# Designing a minibinder against a formylmethanofuran dehydrogenase subunit E domain

The target is a formylmethanofuran dehydrogenase subunit E domain-containing protein from a Nitrospinota bacterium.

Target sequence: MTETNWKQDFFSKAEPIAMRDPLAAVLGAIADDEPIYYEYSDCVKVAGHACASVTTAFMMTKVALKELYGNEVPVRGEIDVRYAGARDQGANGPIGQVIQFLTGAAIETGFHGLGGRFVRADRFTYDDDFEGGDGITAEYTRLDTGAKVSVVANPSVIPMDEEVLGYSNYIAKVIQGIATDDEREKFYEYWQGKNREILLADHPGVFEVTKLS

Starting binder sequence: MLYEKRLPLPNGQEFLSQIEIDDETTEEQIDRQVDILRDFLHMSFLGLKGIDEFMEEVQKALKENLEELKEENR

Structure prediction before any mutation:
């Protein structure tokens, strides 16, 4: 079996999100009690790149599901998500796509169900009227109990080594295709180093989880 | 010339923008670099306020400096 040879070794080091998926089970893709594991690198595949947005979306969903489900395995497709922001502004689209992928909460184009069951559609909303907190904000609702949490994510609070932060200045050369190999690797140390910190370092204050109900 | 401008970050650090231009630099090249940097800052510092205003100031300053460089070399 062929596996993707990712340039970054840390993509595989985050613990996957285990999800039960009743639709997948009822249609025979997986045994009734067997979870499906969602790795960070699956989110990279969905987005087509690894960036702070994709990494934040993965981690904010992980912490939300932990609060909603505790020691229970979360149930994919039985979660409603309200995202603060318009779908076509900033990074909202890609962030929302990753959250939809992980939770099974889809926009209007999702699966419409079988006899009123296993509905994916209209479970994720990009809500331009939802201002959110001071950071990337989503509300996750567990549909079977009505339990709701808010997650506000602010990965920009993570400190970086000053020299590595300076490597960010190579971005223009990298994008225009004129960076040297050394300049490219330094930029990657900044860019992927930030993703590594969001994913693995457990910095305090990055994710604020609030139980709403 | 090297144009520098600082953007305060929530962690107490600063992003230091460093953009070099000379009398052969075009407005199109400035616009391209500003666009790259704007998109980069939004991707790098999620939710940070003031990025667009910061980039408007950078762009204006670069174009003013470019005009001055061209006049000095006439």
């Amino acid at each position: 079996m062929t596996e993707t040879n990712w340039k970054q070794d840390f993509f595989s080091k985050a613990e996957p999100i285990a999800m039960r998926d009743p639709l997948a089970a009822v249609l025979g893709a997986i045994a009734d009690d067997e979870p499906i594991y969602y790795e960070y690198s699956d989110c990279v595949k969905v987005a087509g790149h690894a960036c702070a947005s994709v990494t934040t979306a993965f981690m904010m969903t992980k912490v939300a599901l932990k609060e909603l489900y505790g020691n229970e395995v979360p149930v994919r497709g039985e979660i409603d998500v309200r995202y603060a922001g318009a779908r076509d502004q900033g990074a909202n689209g890609p962030i929302g796509q990753v959250i939809q992928f992980l939770t099974g909460a889809a926009i209007e184009t999702g699966f419409h169900g079988l006899g009123g069951r296993f509905v994916r559609a209209d479970r994720f909303t990009y809500d331009d009227d939802f201002e959110g907190g001071d950071g990337i904000t989503a509300e996750y609702t567990r549909l079977d109990t009505g339990a709701k949490v808010s997650v506000v994510a602010n990965p920009s609070v993570i400190p970086m080594d000053e020299e590595v932060l300076g490597y960010s200045n190579y971005i223009a050369k990298v994008i225009q295709g004129i960076a040297t190999d050394d300049e490219r690797e330094k930029f990657y140390e900044y860019w992927q180093g930030k993703n590594r910190e969001i994913l693995l370092a457990d910095h305090p204050g990055v994710f604020e989880v609030t139980k709403l109900s | 010339m090297l144009y520098e401008k600082r953007l305060p970050l929530p962690n107490g650090q600063e992003f230091l923008s460093q953009i070099e231009i000379d009398d052969e630099t075009t407005e199109e090249q400035i616009d391209r670099q500003v666009d790259i940097l704007r998109d980069f800052l939004h991707m790098s510092f999620l939710g940070l306020k003031g990025i667009d205003e910061f980039m408007e100031e950078v762009q204006k300053a670069l174009k003013e400096n470019l005009e001055e460089l061209k006049e000095e070399n006439r």

Every structure below, and every gain, loss or tie, is computed rather than measured.

## 1. S44->F

In the binder's first helix, S44 hydrogen-bonds to target Y190 and, through its backbone, to K194. With phenylalanine here, predicted binding is essentially unchanged, and the starting design remains the baseline. The ring lies against target M160, Y190, W191 and K194, but the bond to Y190 goes, as do the binder's backbone bonds to target N169. These gains and losses may cancel.

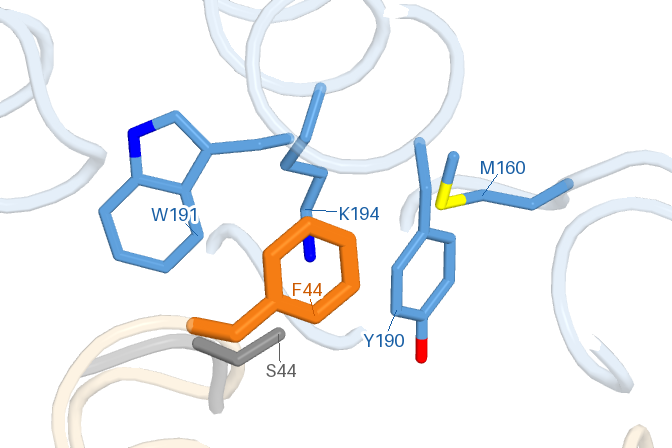
S44->F beside target M160, Y190, W191 and K194, with the old side chain gray, the new one orange and target residues blue. The close-ups each come from a single predicted structure, whose polar contacts are dashed; a bond that most other predictions lack is treated as absent in the text.

## 2. M43->F

The neighboring binder residue, M43, rests on target W191. A phenylalanine variant scores level with the baseline and is not kept. F43 touches target A91 instead, apparently trading one nonpolar contact for another.

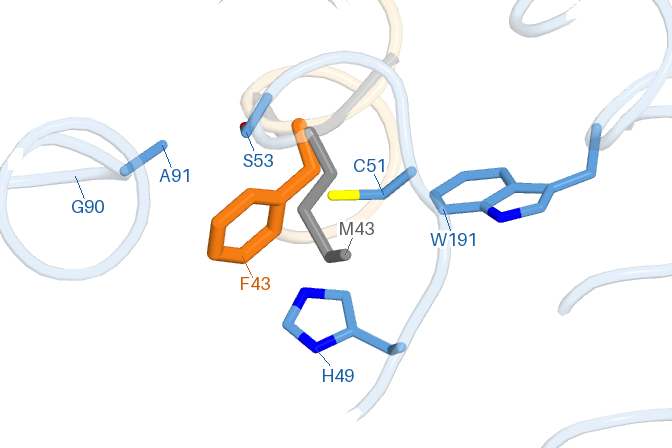
M43->F with target H49, C51, S53, G90, A91 and W191.

## 3. L48->N

Binder L48 sits in a loop and has no consistent partner on the target. Changing it to asparagine makes no appreciable difference to the prediction, so leucine stays. N48 also fails to engage the target, which probably explains the tolerance.

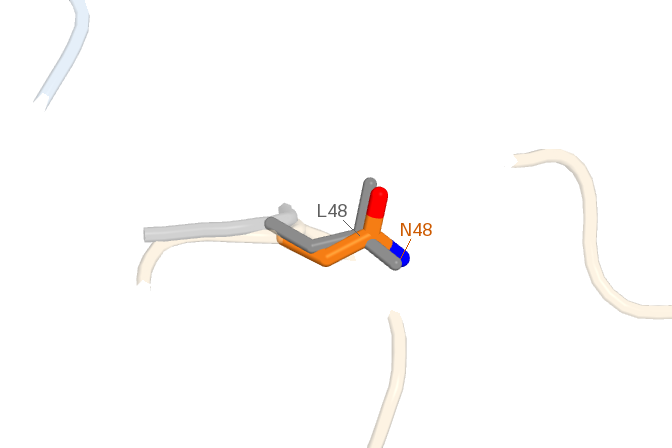
L48->N, with no target residue near enough to show.

## 4. Q18->T

On the binder's second strand, Q18 leans against target N169 and hydrogen-bonds to it through the backbone. The calculation is indifferent to threonine, and the baseline stands. T18 gives up the packing but keeps the bond, suggesting that the backbone matters more here than the side chain.

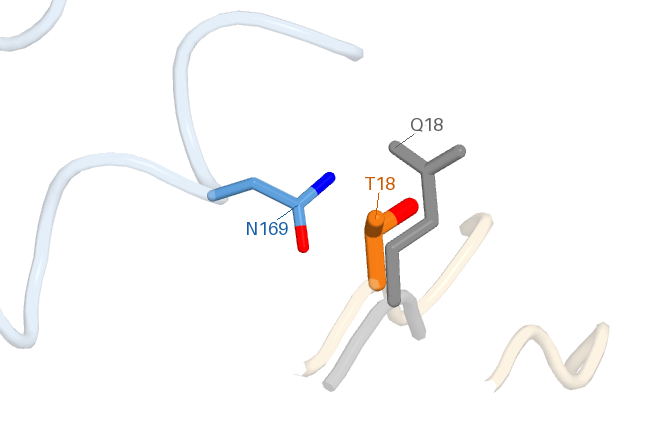
Q18->T next to target N169.

## 5. L46->I

Binder loop residue L46 nestles among target A52, S53, T56, I136 and P155, with a backbone hydrogen bond to S156. Isoleucine leaves predicted binding about where it was and is not adopted. It retains all these partners except T56, as seems reasonable for an equally large hydrophobic side chain.

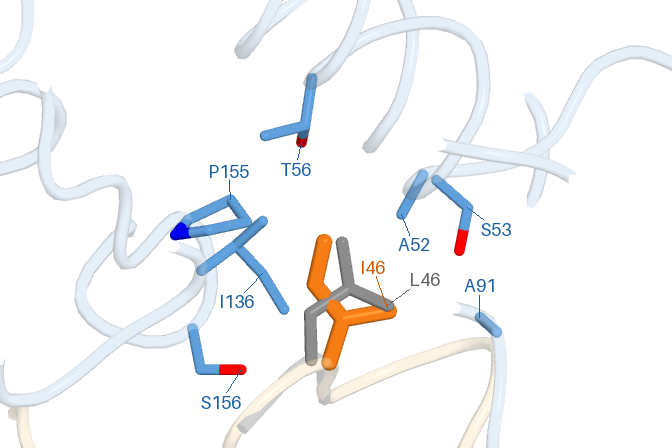
L46->I among target A52, S53, T56, I136, P155 and S156.

## 6. Q13->Y

Q13, on the binder's second strand, hydrogen-bonds to target E162 and the backbone of M160, and touches L165. Tyrosine is predicted to weaken binding, so glutamine stays. This variant cannot be placed reliably on the target, leaving no contacts to explain the result.

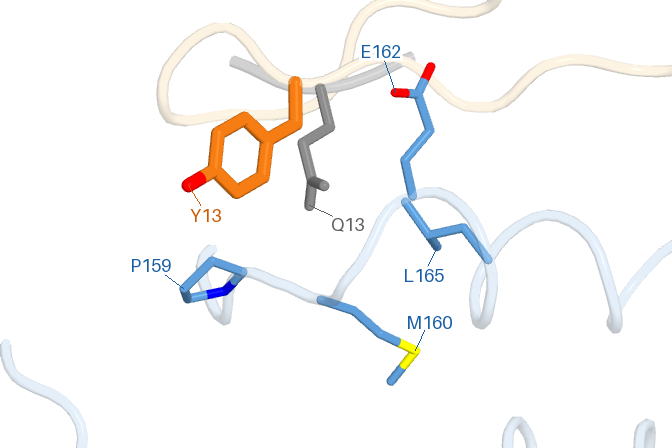
Q13->Y near target P159, M160, E162 and L165.

## 7. L46->P

Proline now replaces binder L46, which contacts target A52, S53, T56, I136 and P155 and bonds to S156. The variant scores far above the baseline and takes its place.

P46 loses the T56 contact and, having no backbone NH, the bond to S156. The gains are nearby: binder H42 reaches target G90, while binder M43 meets target H49 and forms a backbone-to-backbone hydrogen bond with S53. Since isoleucine made no difference, the likely cause is proline's restricted backbone, which may set the end of the helix against the target.

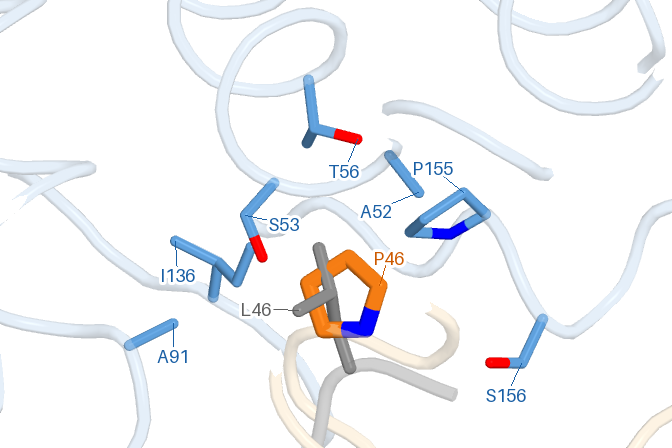
L46->P among target A52, S53, T56, I136, P155 and S156.

## 8. F40->M

F40 projects from the binder's first helix onto target S168, I171, F187, Y190 and W191. Methionine is predicted to improve binding and joins P46 in the baseline.

M40 touches only S168, I171 and W191, but its neighbors benefit. Binder I36 recovers contacts with target I171 and A172 that were lost with L46->P, and binder S44 meets target W191. A flexible side chain may let the helix settle better than a rigid ring does.

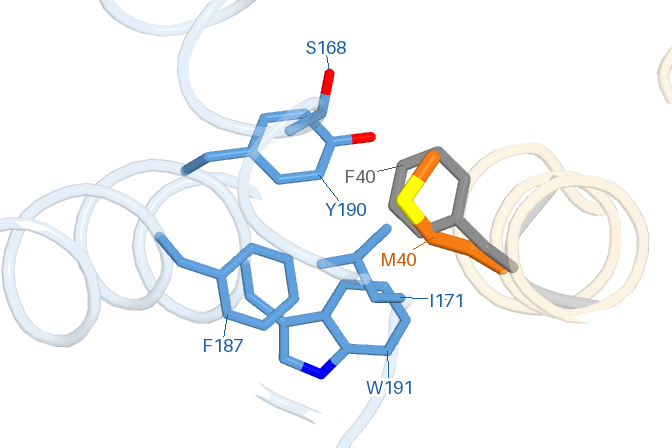
F40->M facing target S168, I171, F187, Y190 and W191.

## 9. Q13->R

In this baseline, binder Q13 still hydrogen-bonds to target E162 and the M160 backbone. With arginine, predicted binding is reduced, and the mutation is dropped. R13 keeps the M160 bond but loses E162 despite their opposite charges, perhaps because it is too long to satisfy both.

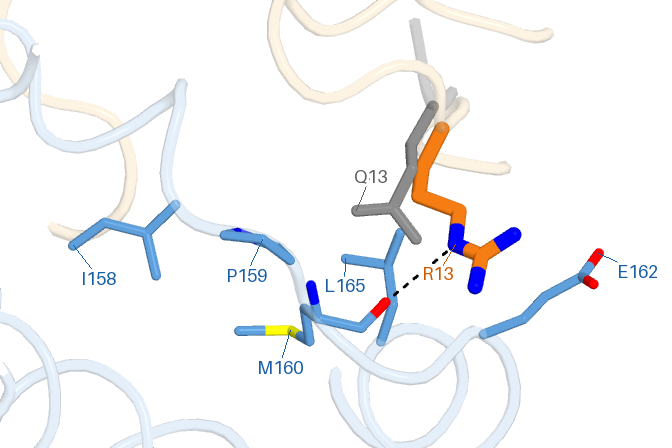
Q13->R with target I158, P159, M160, E162 and L165.

## 10. Q13->F

Phenylalanine replaces the same binder glutamine, the link to target M160 and E162. The calculation disfavors it, leaving the baseline as it is. The ring rests on target P159 but cannot make those hydrogen bonds, and binder N11 loses its bond to the target I158 backbone. The added packing probably does not repay the polar losses.

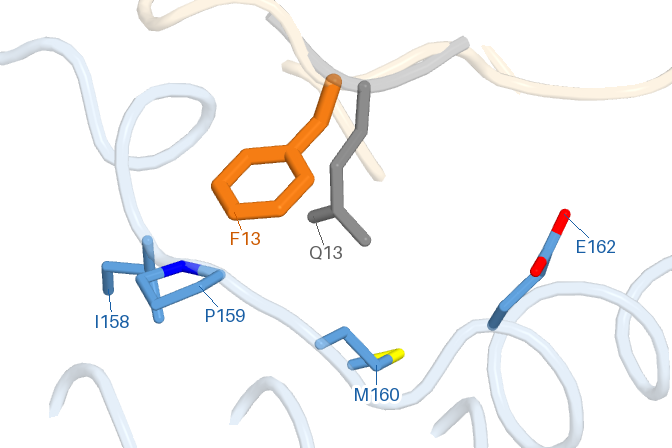
Q13->F beside target I158, P159, M160 and E162.

## 11. N11->S

Binder loop residue N11 touches target V157 and hydrogen-bonds to the backbones of V157 and I158. Serine scores about the same as the baseline, which keeps asparagine. S11 contacts target V157 and P159 and bonds backbone to backbone with S156, plausibly an even exchange.

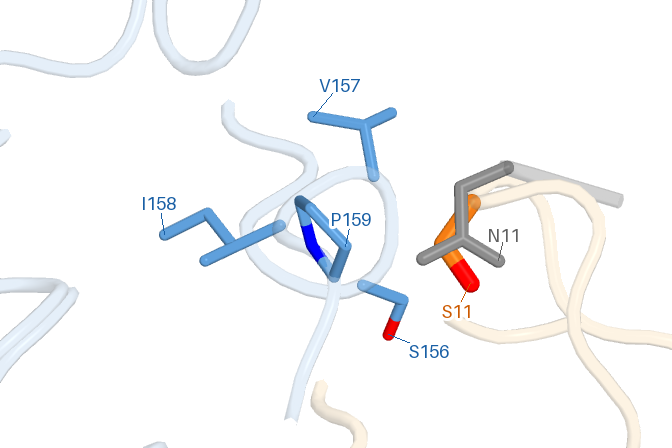
N11->S along target S156, V157, I158 and P159.

## 12. P10->K, F15->V, F45->Y and G47->Q

Binder P10 contacts target S156, and binder F45 contacts target S156 and K194. Binder F15 only grazes target L165 and S168, as binder G47 does G135 and I136. Together, the mutations are predicted to impair binding severely, and none is kept.

The new contacts look attractive: K10 forms a salt bridge with target D134 and bonds to N154, Y45 hydrogen-bonds to target Y190 and K194, and Q47 to target N92. However, binder H42 and M43 lose their backbone bonds to target S53, and H42 leaves target G90. Unseating the helix end may outweigh the additions, though no single mutation can be blamed.

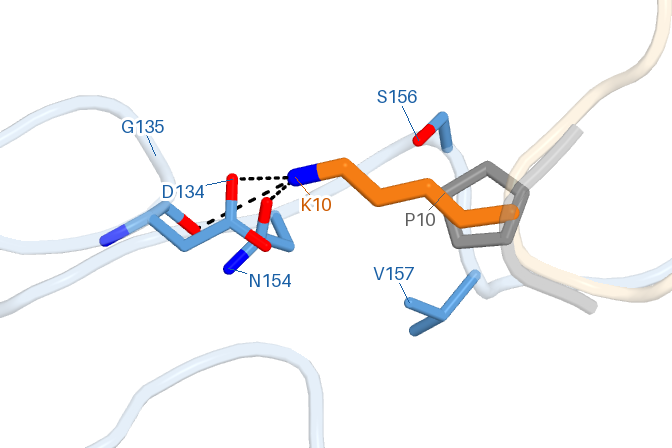
P10->K with target D134, G135, N154, S156 and V157.

## 13. L9->V, P10->G, Q13->H and I36->K

Binder L9 brushes target S156 and L165, while binder P10 sits on S156. Binder Q13 bonds to target M160 and E162, and binder I36 covers target I171, A172 and I175. This variant scores far below the baseline and is discarded.

H13 touches L165 without glutamine's hydrogen bonds, K36 hardly reaches I175, and V9 and G10 only skim S156. Binder Q18 also loses its bond to target N169. A charge facing a hydrophobic patch, a looser loop and missing hydrogen bonds could all contribute.

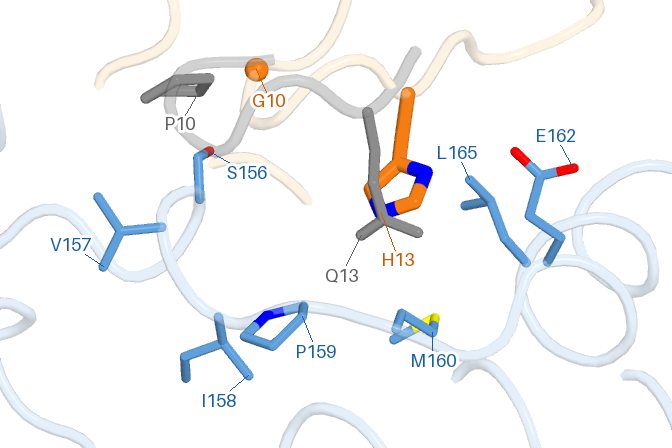
Q13->H and P10->G near target S156, V157, M160, E162 and L165.

## 14. N11->Y

Tyrosine takes the place of binder N11, which bonds to the backbone of target V157 and I158. Predicted binding is reduced, so the baseline holds. Y11 still touches V157 but makes neither bond, and binder Q13 loses its bond to target E162. Unlike serine, the bulky ring brings no replacement bond, which may explain their different outcomes.

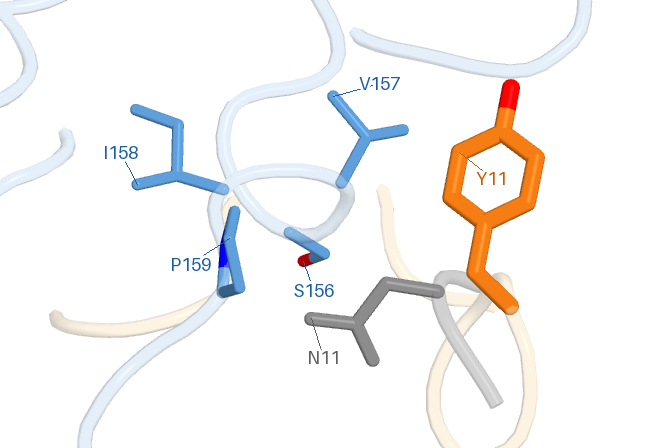
N11->Y along target S156, V157, I158 and P159.

## 15. N11->S, L16->V, L37->V and S44->E

Binder N11 bonds to target V157 and I158, binder L16 bonds through its backbone to target N169, and binder L37 has no lasting contact. Binder S44 hydrogen-bonds to target Y190 and K194 and touches W191. The combination is predicted to strengthen binding and becomes the baseline.

E44 keeps the Y190 bond and its backbone bond to K194, lies against Y190 and W191, and reaches the backbone of target A52. S11 bonds to the target S156 backbone, V16 retains the N169 bond, and V37 just reaches target I171. Glutamate's longer polar reach is a plausible contributor, especially as N11->S alone was neutral, but no variant isolates it.

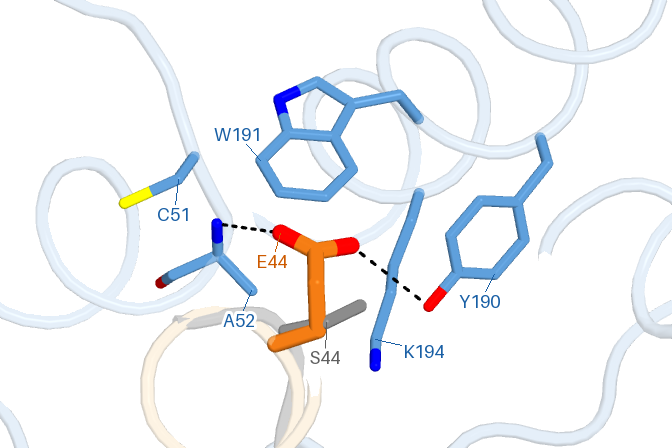
S44->E among target C51, A52, Y190, W191 and K194.

## 16. M40->F

Binder M40 lies against target S168, I171 and W191. Restoring phenylalanine is disfavored by the calculation, so methionine remains. F40 keeps those partners and adds target Y190, so contacts alone do not explain the drop. The result does agree with variant 8, now in a different sequence background.

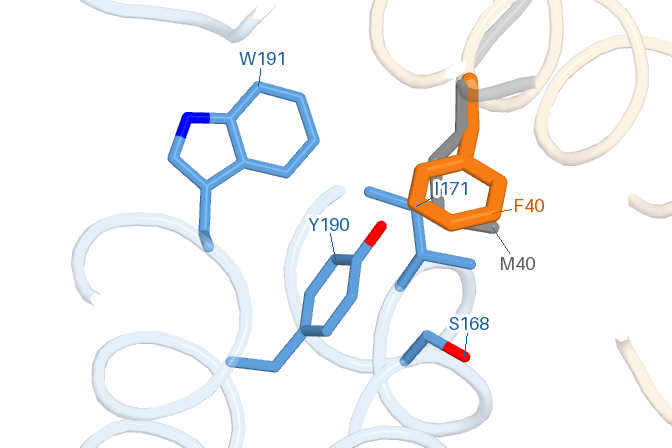
M40->F facing target S168, I171, Y190 and W191.

## What this target wants from a binder

The best design is variant 15, which carries N11->S, L16->V, L37->V, F40->M, S44->E and L46->P. It scores far above the start, and its interface is predicted with confidence.

Final binder sequence: MLYEKRLPLPSGQEFVSQIEIDDETTEEQIDRQVDIVRDMLHMEFPGLKGIDEFMEEVQKALKENLEELKEENR

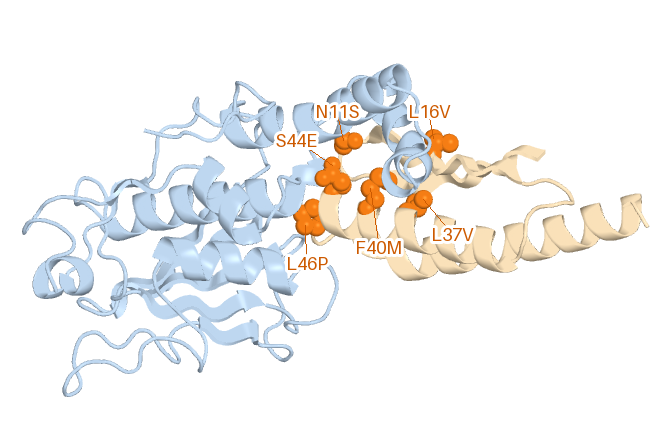
The final complex, with the target pale blue, the binder pale orange and side chains that differ from the start as orange spheres.

Along the binder's first helix, the predictions favor hydrophobic side chains: isoleucine at 36 against target I171, A172 and I175, and methionine over phenylalanine at 40 against target S168, I171 and W191. Glutamate at binder position 44, linking target A52 and Y190, is favored as part of a combination. The largest gain from a single mutation comes from proline at binder position 46, which appears to help the backbone at 43 pair with target S53.

On the binder's strand side, the calculation prefers glutamine at 13, bonded to target M160 and E162, over arginine or an aromatic ring. Binder position 11 suits a small polar residue, either asparagine or serine. Positions 16 and 18 hold target N169 through their backbones and appear more tolerant.

The predictions argue against bulky replacements at 11 and 13, and against combinations that break the backbone bonds to target S53. A charge at 36 is also suspect, although it was tried only alongside other mutations.